The target is GLRX1 from Hepatospora eriocheir.

Target sequence: MTDNKEKLEINNESIKDTLVYYKEKLFTKSNKCNTEYYDMIKLKYKDIPTTFIVSKEGCPYCTKTFIIMNSNGIKYKIYDKIKDKEFSDYVKNVTSHHTFPKIFLNKTFIGGHSELTNININDFIK

Starting nanobody, numbered sequentially along the chain: QVQLVESGGGLVQAGGSLRLSCAASGSILSDYNVGWYRQAPGKQRELVAAILKSGSIDYADSVKGRFTLSRDNAKNTVYLQMNSLKPEDTAVYYCNVIGGSSYWGQGTQVTVSS

Modelled complex:
Amino acid sequence: MTDNKEKLEINNESIKDTLVYYKEKLFTKSNKCNTEYYDMIKLKYKDIPTTFIVSKEGCPYCTKTFIIMNSNGIKYKIYDKIKDKEFSDYVKNVTSHHTFPKIFLNKTFIGGHSELTNININDFIK
Amino acid sequence: QVQLVESGGGLVQAGGSLRLSCAASGSILSDYNVGWYRQAPGKQRELVAAILKSGSIDYADSVKGRFTLSRDNAKNTVYLQMNSLKPEDTAVYYCNVIGGSSYWGQGTQVTVSS
Repeated sequence: MTDNKEKLEINNESIKDTLVYYKEKLFTKSNKCNTEYYDMIKLKYKDIPTTFIVSKEGCPYCTKTFIIMNSNGIKYKIYDKIKDKEFSDYVKNVTSHHTFPKIFLNKTFIGGHSELTNININDFIK
Repeated sequence: QVQLVESGGGLVQAGGSLRLSCAASGSILSDYNVGWYRQAPGKQRELVAAILKSGSIDYADSVKGRFTLSRDNAKNTVYLQMNSLKPEDTAVYYCNVIGGSSYWGQGTQVTVSS
């Protein structure tokens, strides 16, 4: 999830690191639901829903995201960069994701619009 | 890769105190959001306290007011001071970076007797 996951190189130490990295990826994939960011946000904000979007005014990718969510029958809450500034900044700091939208689907941080279009949404809305 | 080692667990009477340590090697710990988790037998691992890179700290309601998280950058270590311990706090305690790892250390056992 974090951008600081190291690039793997091919040597004996790199092979060990590759196997650890691969093992971590397989574990994450097999569970589908990585709630670490959500759980941290929930520590501070007790009443947040499990599906929400942090958005801003004048954001075409935010609008495209709403269309995707609506067409899939997904209920979601919208938090705004300005009207919900404290919350928006906190989500940015927890996820290290600086662009809009920031999408949480069933407690999983998806990322932005690009990431949303690259997942099978049915795997997350169970 | 960051390696995190937990220590400081033990057996303590209810109402007692313990200080857990999370020492890091291989990376600067203050560059990460770090959480303390606990897992009691038969239960899912739960996040009980967390510190952001910025230094912002938050706690689960079940430990707020009793547990204090701190970070010592010079020692590359995060601490969890646990006061007013209850039998319900009995668990294996783990520290880990938030959002990036399925790797968990051995943890440190905390047992609170009544």

The structures here were modeled rather than measured, so every effect on binding is a prediction.

The first trial put alanine in place of the binder's Leu52, in CDR2, and predicted binding got better. Leucine had rested against the target's Met40, Tyr90 and Val94, whereas alanine only grazed Met40. The pose shifted, and the binder's Asn33 lost its hydrogen bond to the target's Asn93 backbone. Less bulk may have let the nanobody settle more comfortably. This became the incumbent, the design to beat.

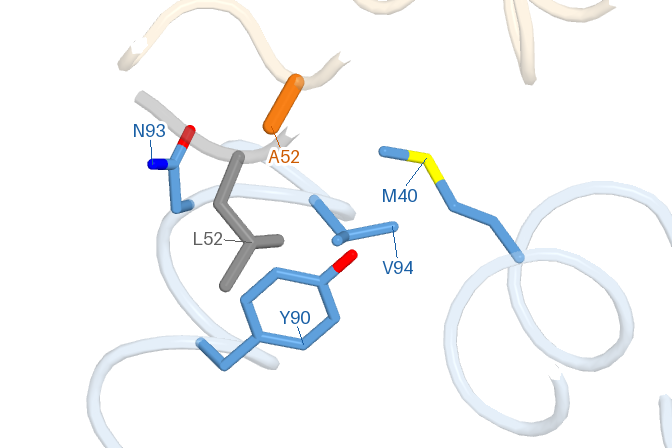
Alanine in place of Leu52 near Met40, Tyr90, Asn93 and Val94, with the old side chain gray, the new one orange and target residues blue. Each close-up shows one of several predicted models, with close polar atoms joined by dashes; the discussion ignores those that don't recur across predictions.

In this binder, threonine in place of Ala52 with asparagine in place of CDR3's Gly100 reduced predicted binding. Threonine packed against the target's Met40 and Tyr90. The Asn100 backbone and neighboring Ser101 formed hydrogen bonds to the target's Glu36, and the bond from Asn33 to the target's Asn93 returned. These added contacts did not explain the decline, and neither mutation could be blamed alone.

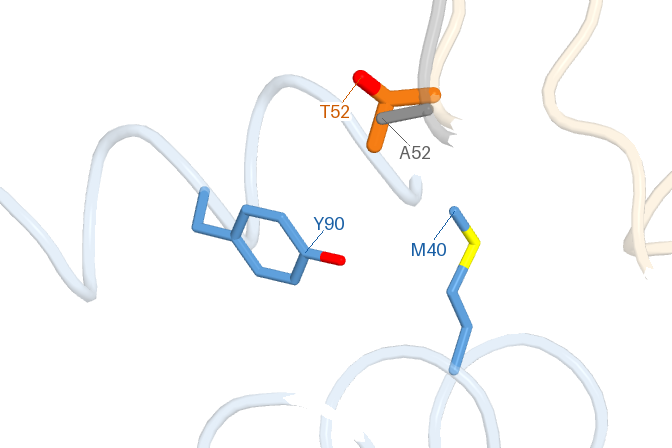
Threonine in place of Ala52, with the target's Met40 and Tyr90.

Next, valine in place of Asn33, in CDR1, was examined. Predicted binding was greatly diminished, and no reliable pose emerged. Asparagine had lain against the target's Met40 while hydrogen bonding to its Val94 backbone. Valine's side chain cannot make that bond, which may have been an anchor.

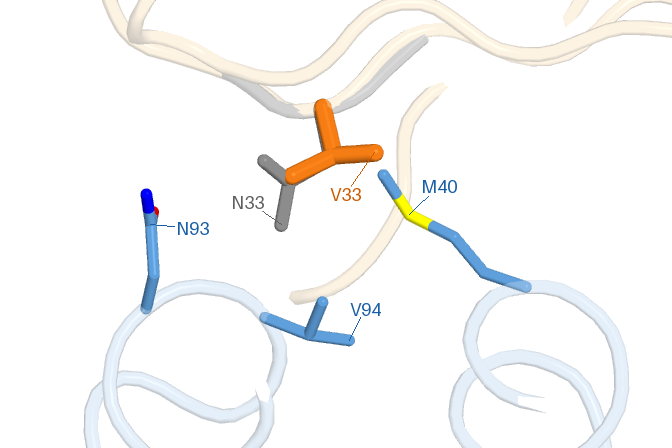
Valine in place of Asn33, laid onto the earlier pose beside the target's Met40, Asn93 and Val94.

Consider asparagine in place of Ala50, in CDR2. Relative to the incumbent, computed affinity fell sharply. Both residues packed against the target's Met40, so the contacts alone gave no reason. Plausibly, a larger, polar amide fitted poorly against that greasy side chain.

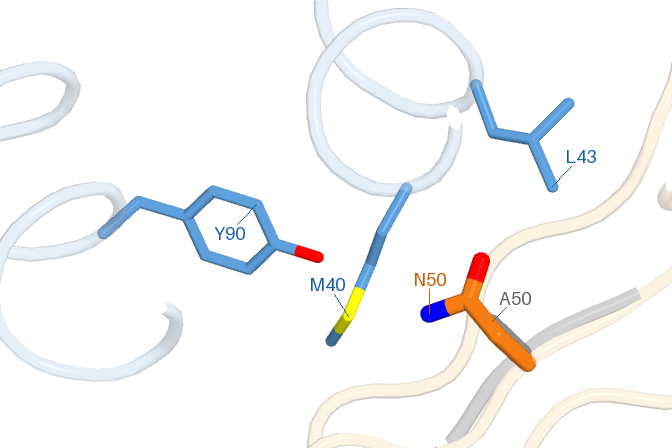
Asparagine in place of Ala50, with the target's Met40, Leu43 and Tyr90.

For alanine in place of Gly100, the predicted binding outlook was neutral. Glycine had only brushed the target's Glu36, and alanine found no consistent partner as the pose shifted. There seemed to be little to lose here, and the incumbent stayed.

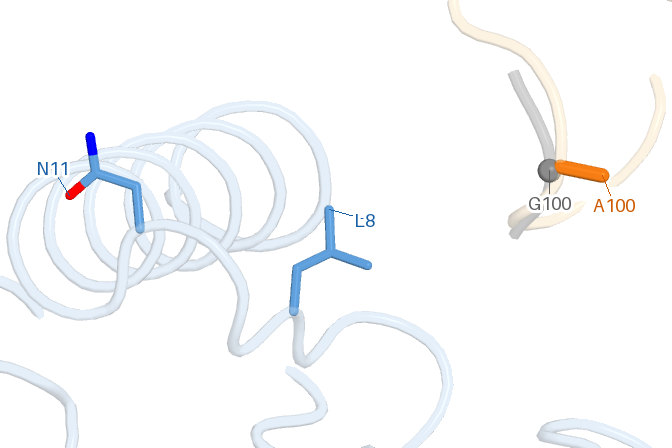
Alanine in place of Gly100, with the target's Leu8 and Asn11.

With proline in place of Ser56, in CDR2, the target was predicted to be engaged about as well as by the incumbent. Serine's hydrogen bond to the target's Lys44 gave way to proline packing against its Tyr90. A polar contact had apparently been traded evenly for a nonpolar one, and serine was kept.

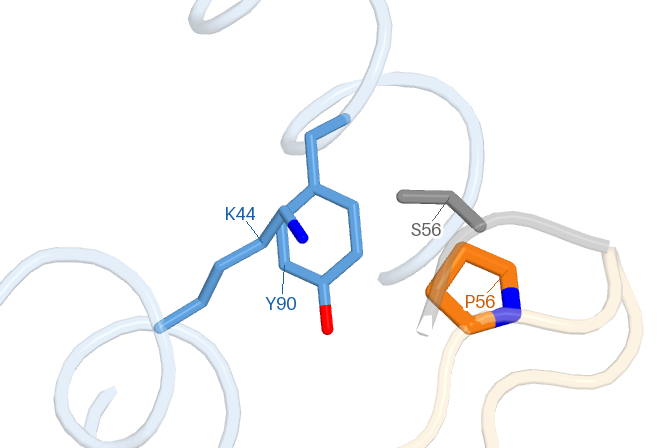
Proline in place of Ser56, with the target's Lys44 and Tyr90.

When it came to serine in place of Gly99, in CDR3, predicted binding stayed about where it was. The backbone there kept its hydrogen bond to the target's Glu36 and added one to its Tyr37, while the Gly100 backbone reached the target's Asn34. Such bonds may gain little over bonds to water, and the mutation was not adopted.

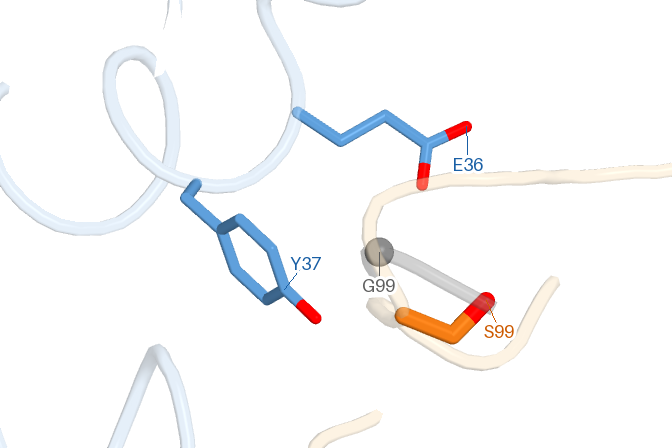
Serine in place of Gly99, with the target's Glu36 and Tyr37.

Leucine in place of Asn33 severely reduced predicted binding and left the nanobody without a dependable pose. Leucine is close to asparagine in size and could suit the target's Met40, but it lacks the amide for bonding to the target's Val94 backbone. Together with the valine result, this suggested that the position needed its polar group.

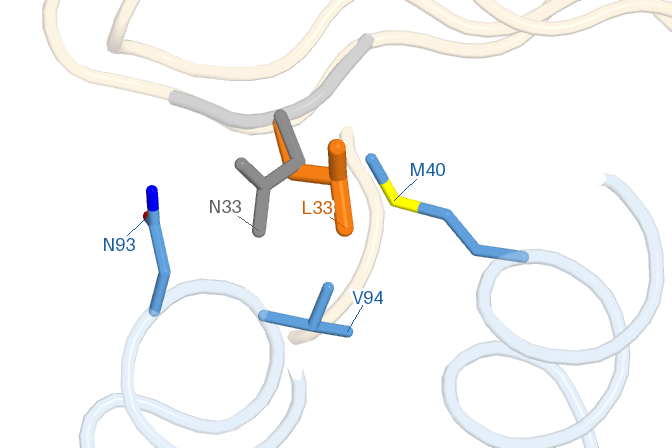
Leucine in place of Asn33, laid onto the earlier pose beside the target's Met40, Asn93 and Val94.

The next trial examined methionine in place of CDR2's Tyr59 together with tyrosine in place of CDR3's Ile98. Predicted binding was heavily diminished, with no convincing pose. Tyr59 had only skimmed the target's Leu43, while Ile98 had sat against its Glu36 and Met40. An aromatic ring at 98 may have been too bulky, though the two effects could not be separated.

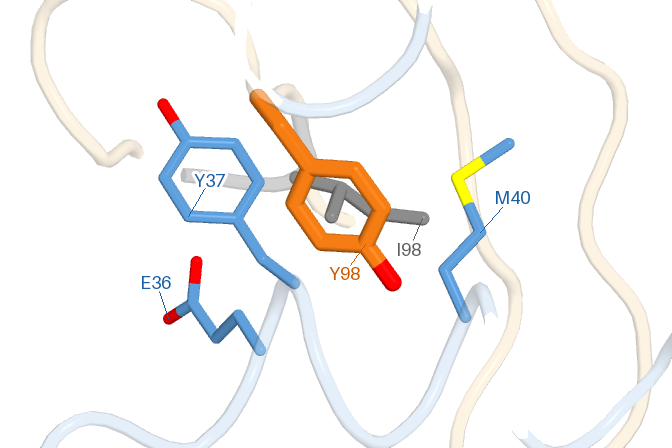
Tyrosine in place of Ile98, laid onto the earlier pose beside the target's Glu36, Tyr37 and Met40.

Then consider valine in place of Ile98, on its own. Computed affinity rose above the incumbent's. Although one carbon smaller, valine kept the packing against the target's Glu36 and Met40 and added its Tyr37. The shorter branched side chain probably let CDR3 nestle closer to this helix. The design, carrying Ala52 and Val98, became the incumbent.

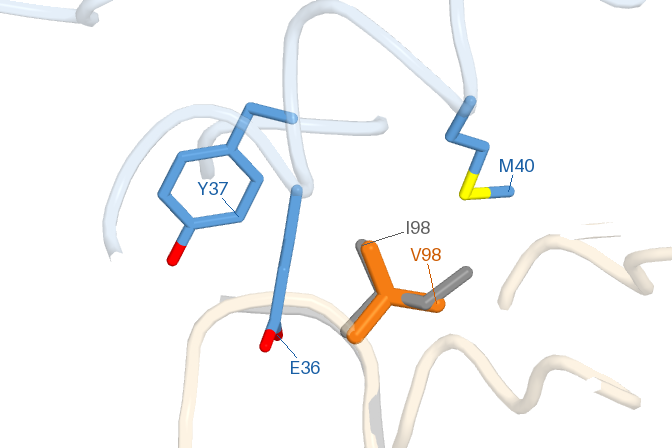
Valine in place of Ile98, with the target's Glu36, Tyr37 and Met40.

For tryptophan in place of Tyr59 combined with aspartate in place of Gly100, the predicted outlook was negative. Position 59 kept its backbone hydrogen bond to the target's Lys46, position 100 still only brushed its Glu36, and the Gly99 backbone gained a bond to its Asn34. Aspartate may have been repelled by Glu36, but the contacts did not settle which mutation was responsible.

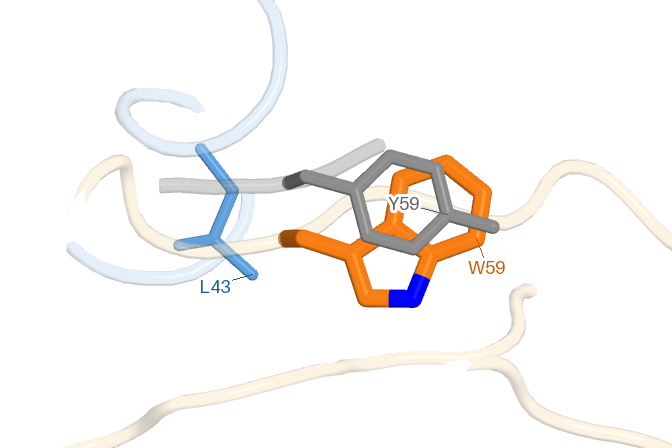
Tryptophan in place of Tyr59, with the target's Leu43.

With threonine in place of Ala52, this time alone, the target was predicted to be engaged less well than by the incumbent. Threonine pressed against the target's Met40 and Tyr90, which alanine had touched only lightly. Meanwhile the binder's Ser56 lost its hydrogen bond, and Asp58 its salt bridge, to the target's Lys44. As with leucine, extra bulk here seemed to hinder the wider fit, so alanine stayed.

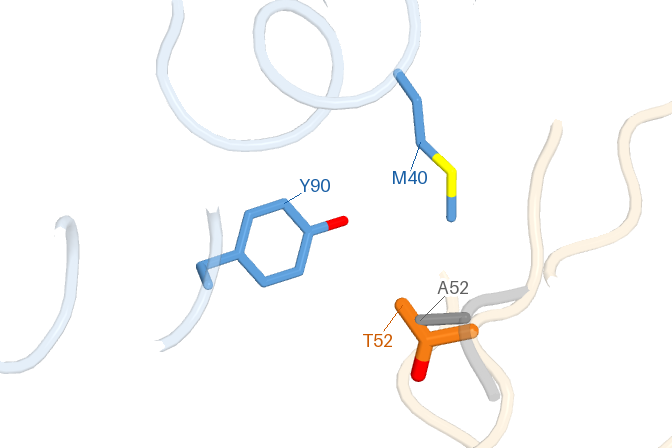
Threonine in place of Ala52 as a single mutation, with the target's Met40 and Tyr90.

As for leucine in place of CDR2's Ile51 together with lysine in place of Gly99, predicted binding got better. Position 51 still only grazed the target's Met40, and position 99 swapped its backbone bond to the target's Glu36 for a faint touch on its Tyr37. The pose shifted: the binder's own Tyr37, in the framework, now packed against and hydrogen bonded to the target's Asp39, and Asn33 packed against the target's Val94. The binder's Asp61 lost its salt bridge to the target's Lys46, and Val98 left Met40. The gain may have come from this reseating, with neither mutation clearly responsible. Both joined the incumbent.

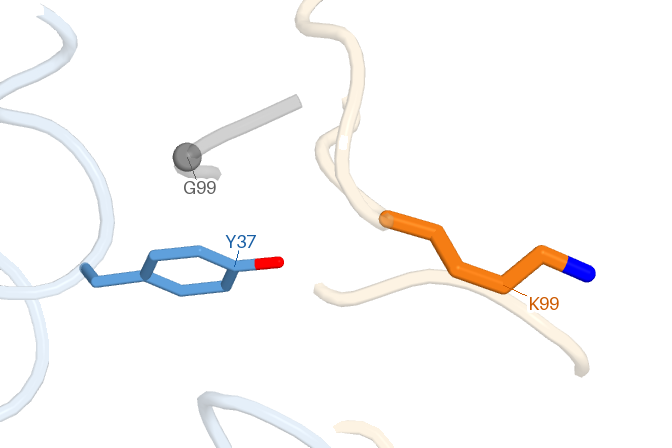
Lysine in place of Gly99 near the target's Tyr37, with the old binder laid onto the new pose.

In this binder, valine in place of Ser102, in CDR3, did not appreciably alter predicted binding. Serine had skimmed the target's Lys32, Asn34 and Glu36, while valine packed against Glu36 in a shifted pose. A nonpolar group may gain little beside a charged residue, and serine remained.

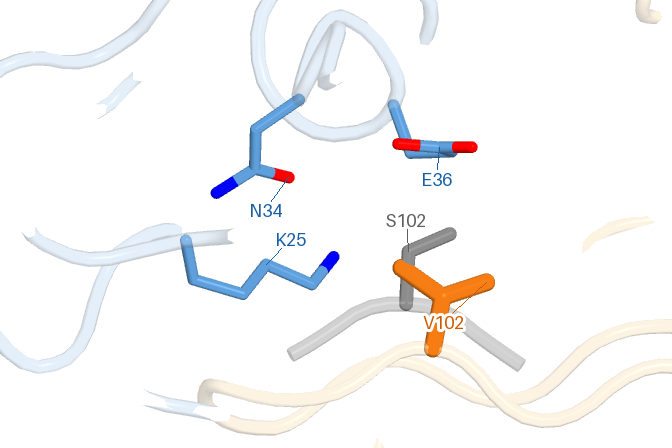
Valine in place of Ser102, with the target's Lys25, Asn34 and Glu36.

Leucine in place of Ser54, in CDR2, was examined next. Predicted binding was essentially unaffected. Where serine had hardly met the target's Asn93, leucine packed against it and added a backbone hydrogen bond. The binder's Asn33 lost its packing on the target's Val94, perhaps offsetting the gain, and the incumbent stood.

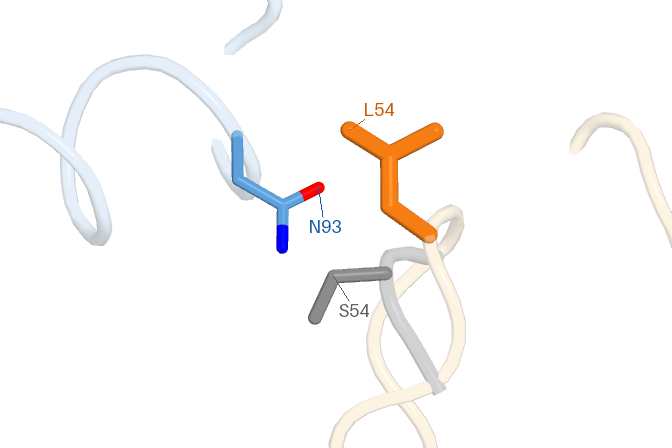
Leucine in place of Ser54, with the target's Asn93.

Consider also glutamate in place of Ser54. Computed affinity was neither clearly raised nor lowered. Glutamate also packed against the target's Asn93, and the pose shifted. With polar, greasy and charged residues faring alike, this position appeared permissive, and serine was retained.

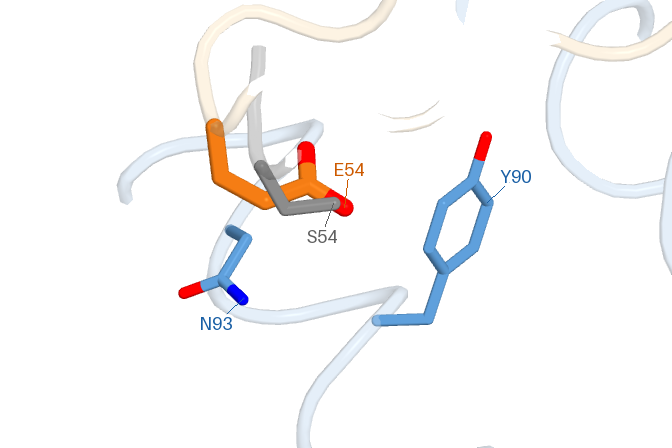
Glutamate in place of Ser54, with the target's Tyr90 and Asn93.

The best design overall carried leucine in place of Ile51, alanine in place of Leu52, valine in place of Ile98 and lysine in place of Gly99. It was predicted to bind far better than the starting nanobody, with a confidently modeled interface.

Final sequence: QVQLVESGGGLVQAGGSLRLSCAASGSILSDYNVGWYRQAPGKQRELVAALAKSGSIDYADSVKGRFTLSRDNAKNTVYLQMNSLKPEDTAVYYCNVVKGSSYWGQGTQVTVSS

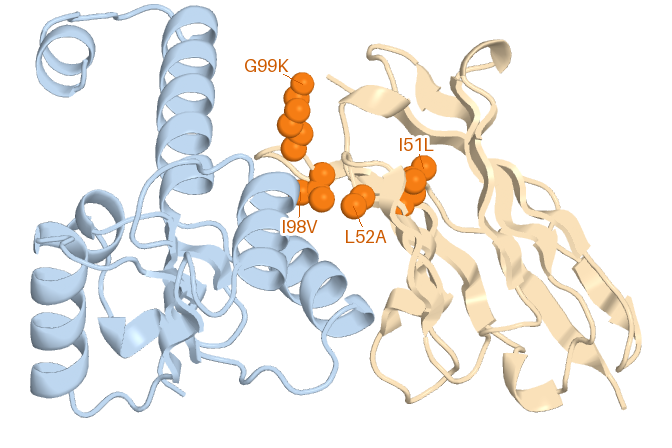
The whole final complex, with the target pale blue, the binder pale orange and side chains that differ from the start as orange spheres.

For this target, the predictions favor compact side chains around Met40 and the neighboring helical surface. On the binder, that means alanine at 50 against Met40, alanine at 52 against Tyr90, and valine at 98 against Glu36 and Tyr37. Asparagine is favored at 33, where it both packs on Met40 and hydrogen bonds to the target's Val94 backbone.

Around these, the modeled interface uses the binder's Leu47 to cover the target's Asp39, Met40 and Leu43, its Tyr37 to bond with Asp39, and its Trp104 to pack on Glu36. The binder's Asp58 and Ser56 meet the target's Lys44, and its Lys53 bonds to the target's Ser96. Leu51 and Lys99 are supported only as a pair, while positions 54, 56 and 102 tolerated the substitutions tried.

The predictions argue against hydrophobic replacements for Asn33, asparagine at 50 and extra bulk at 52, and, less certainly, against an aromatic ring at 98 or an acid at 100. They favor a close overall fit, since added contacts often brought no predicted gain.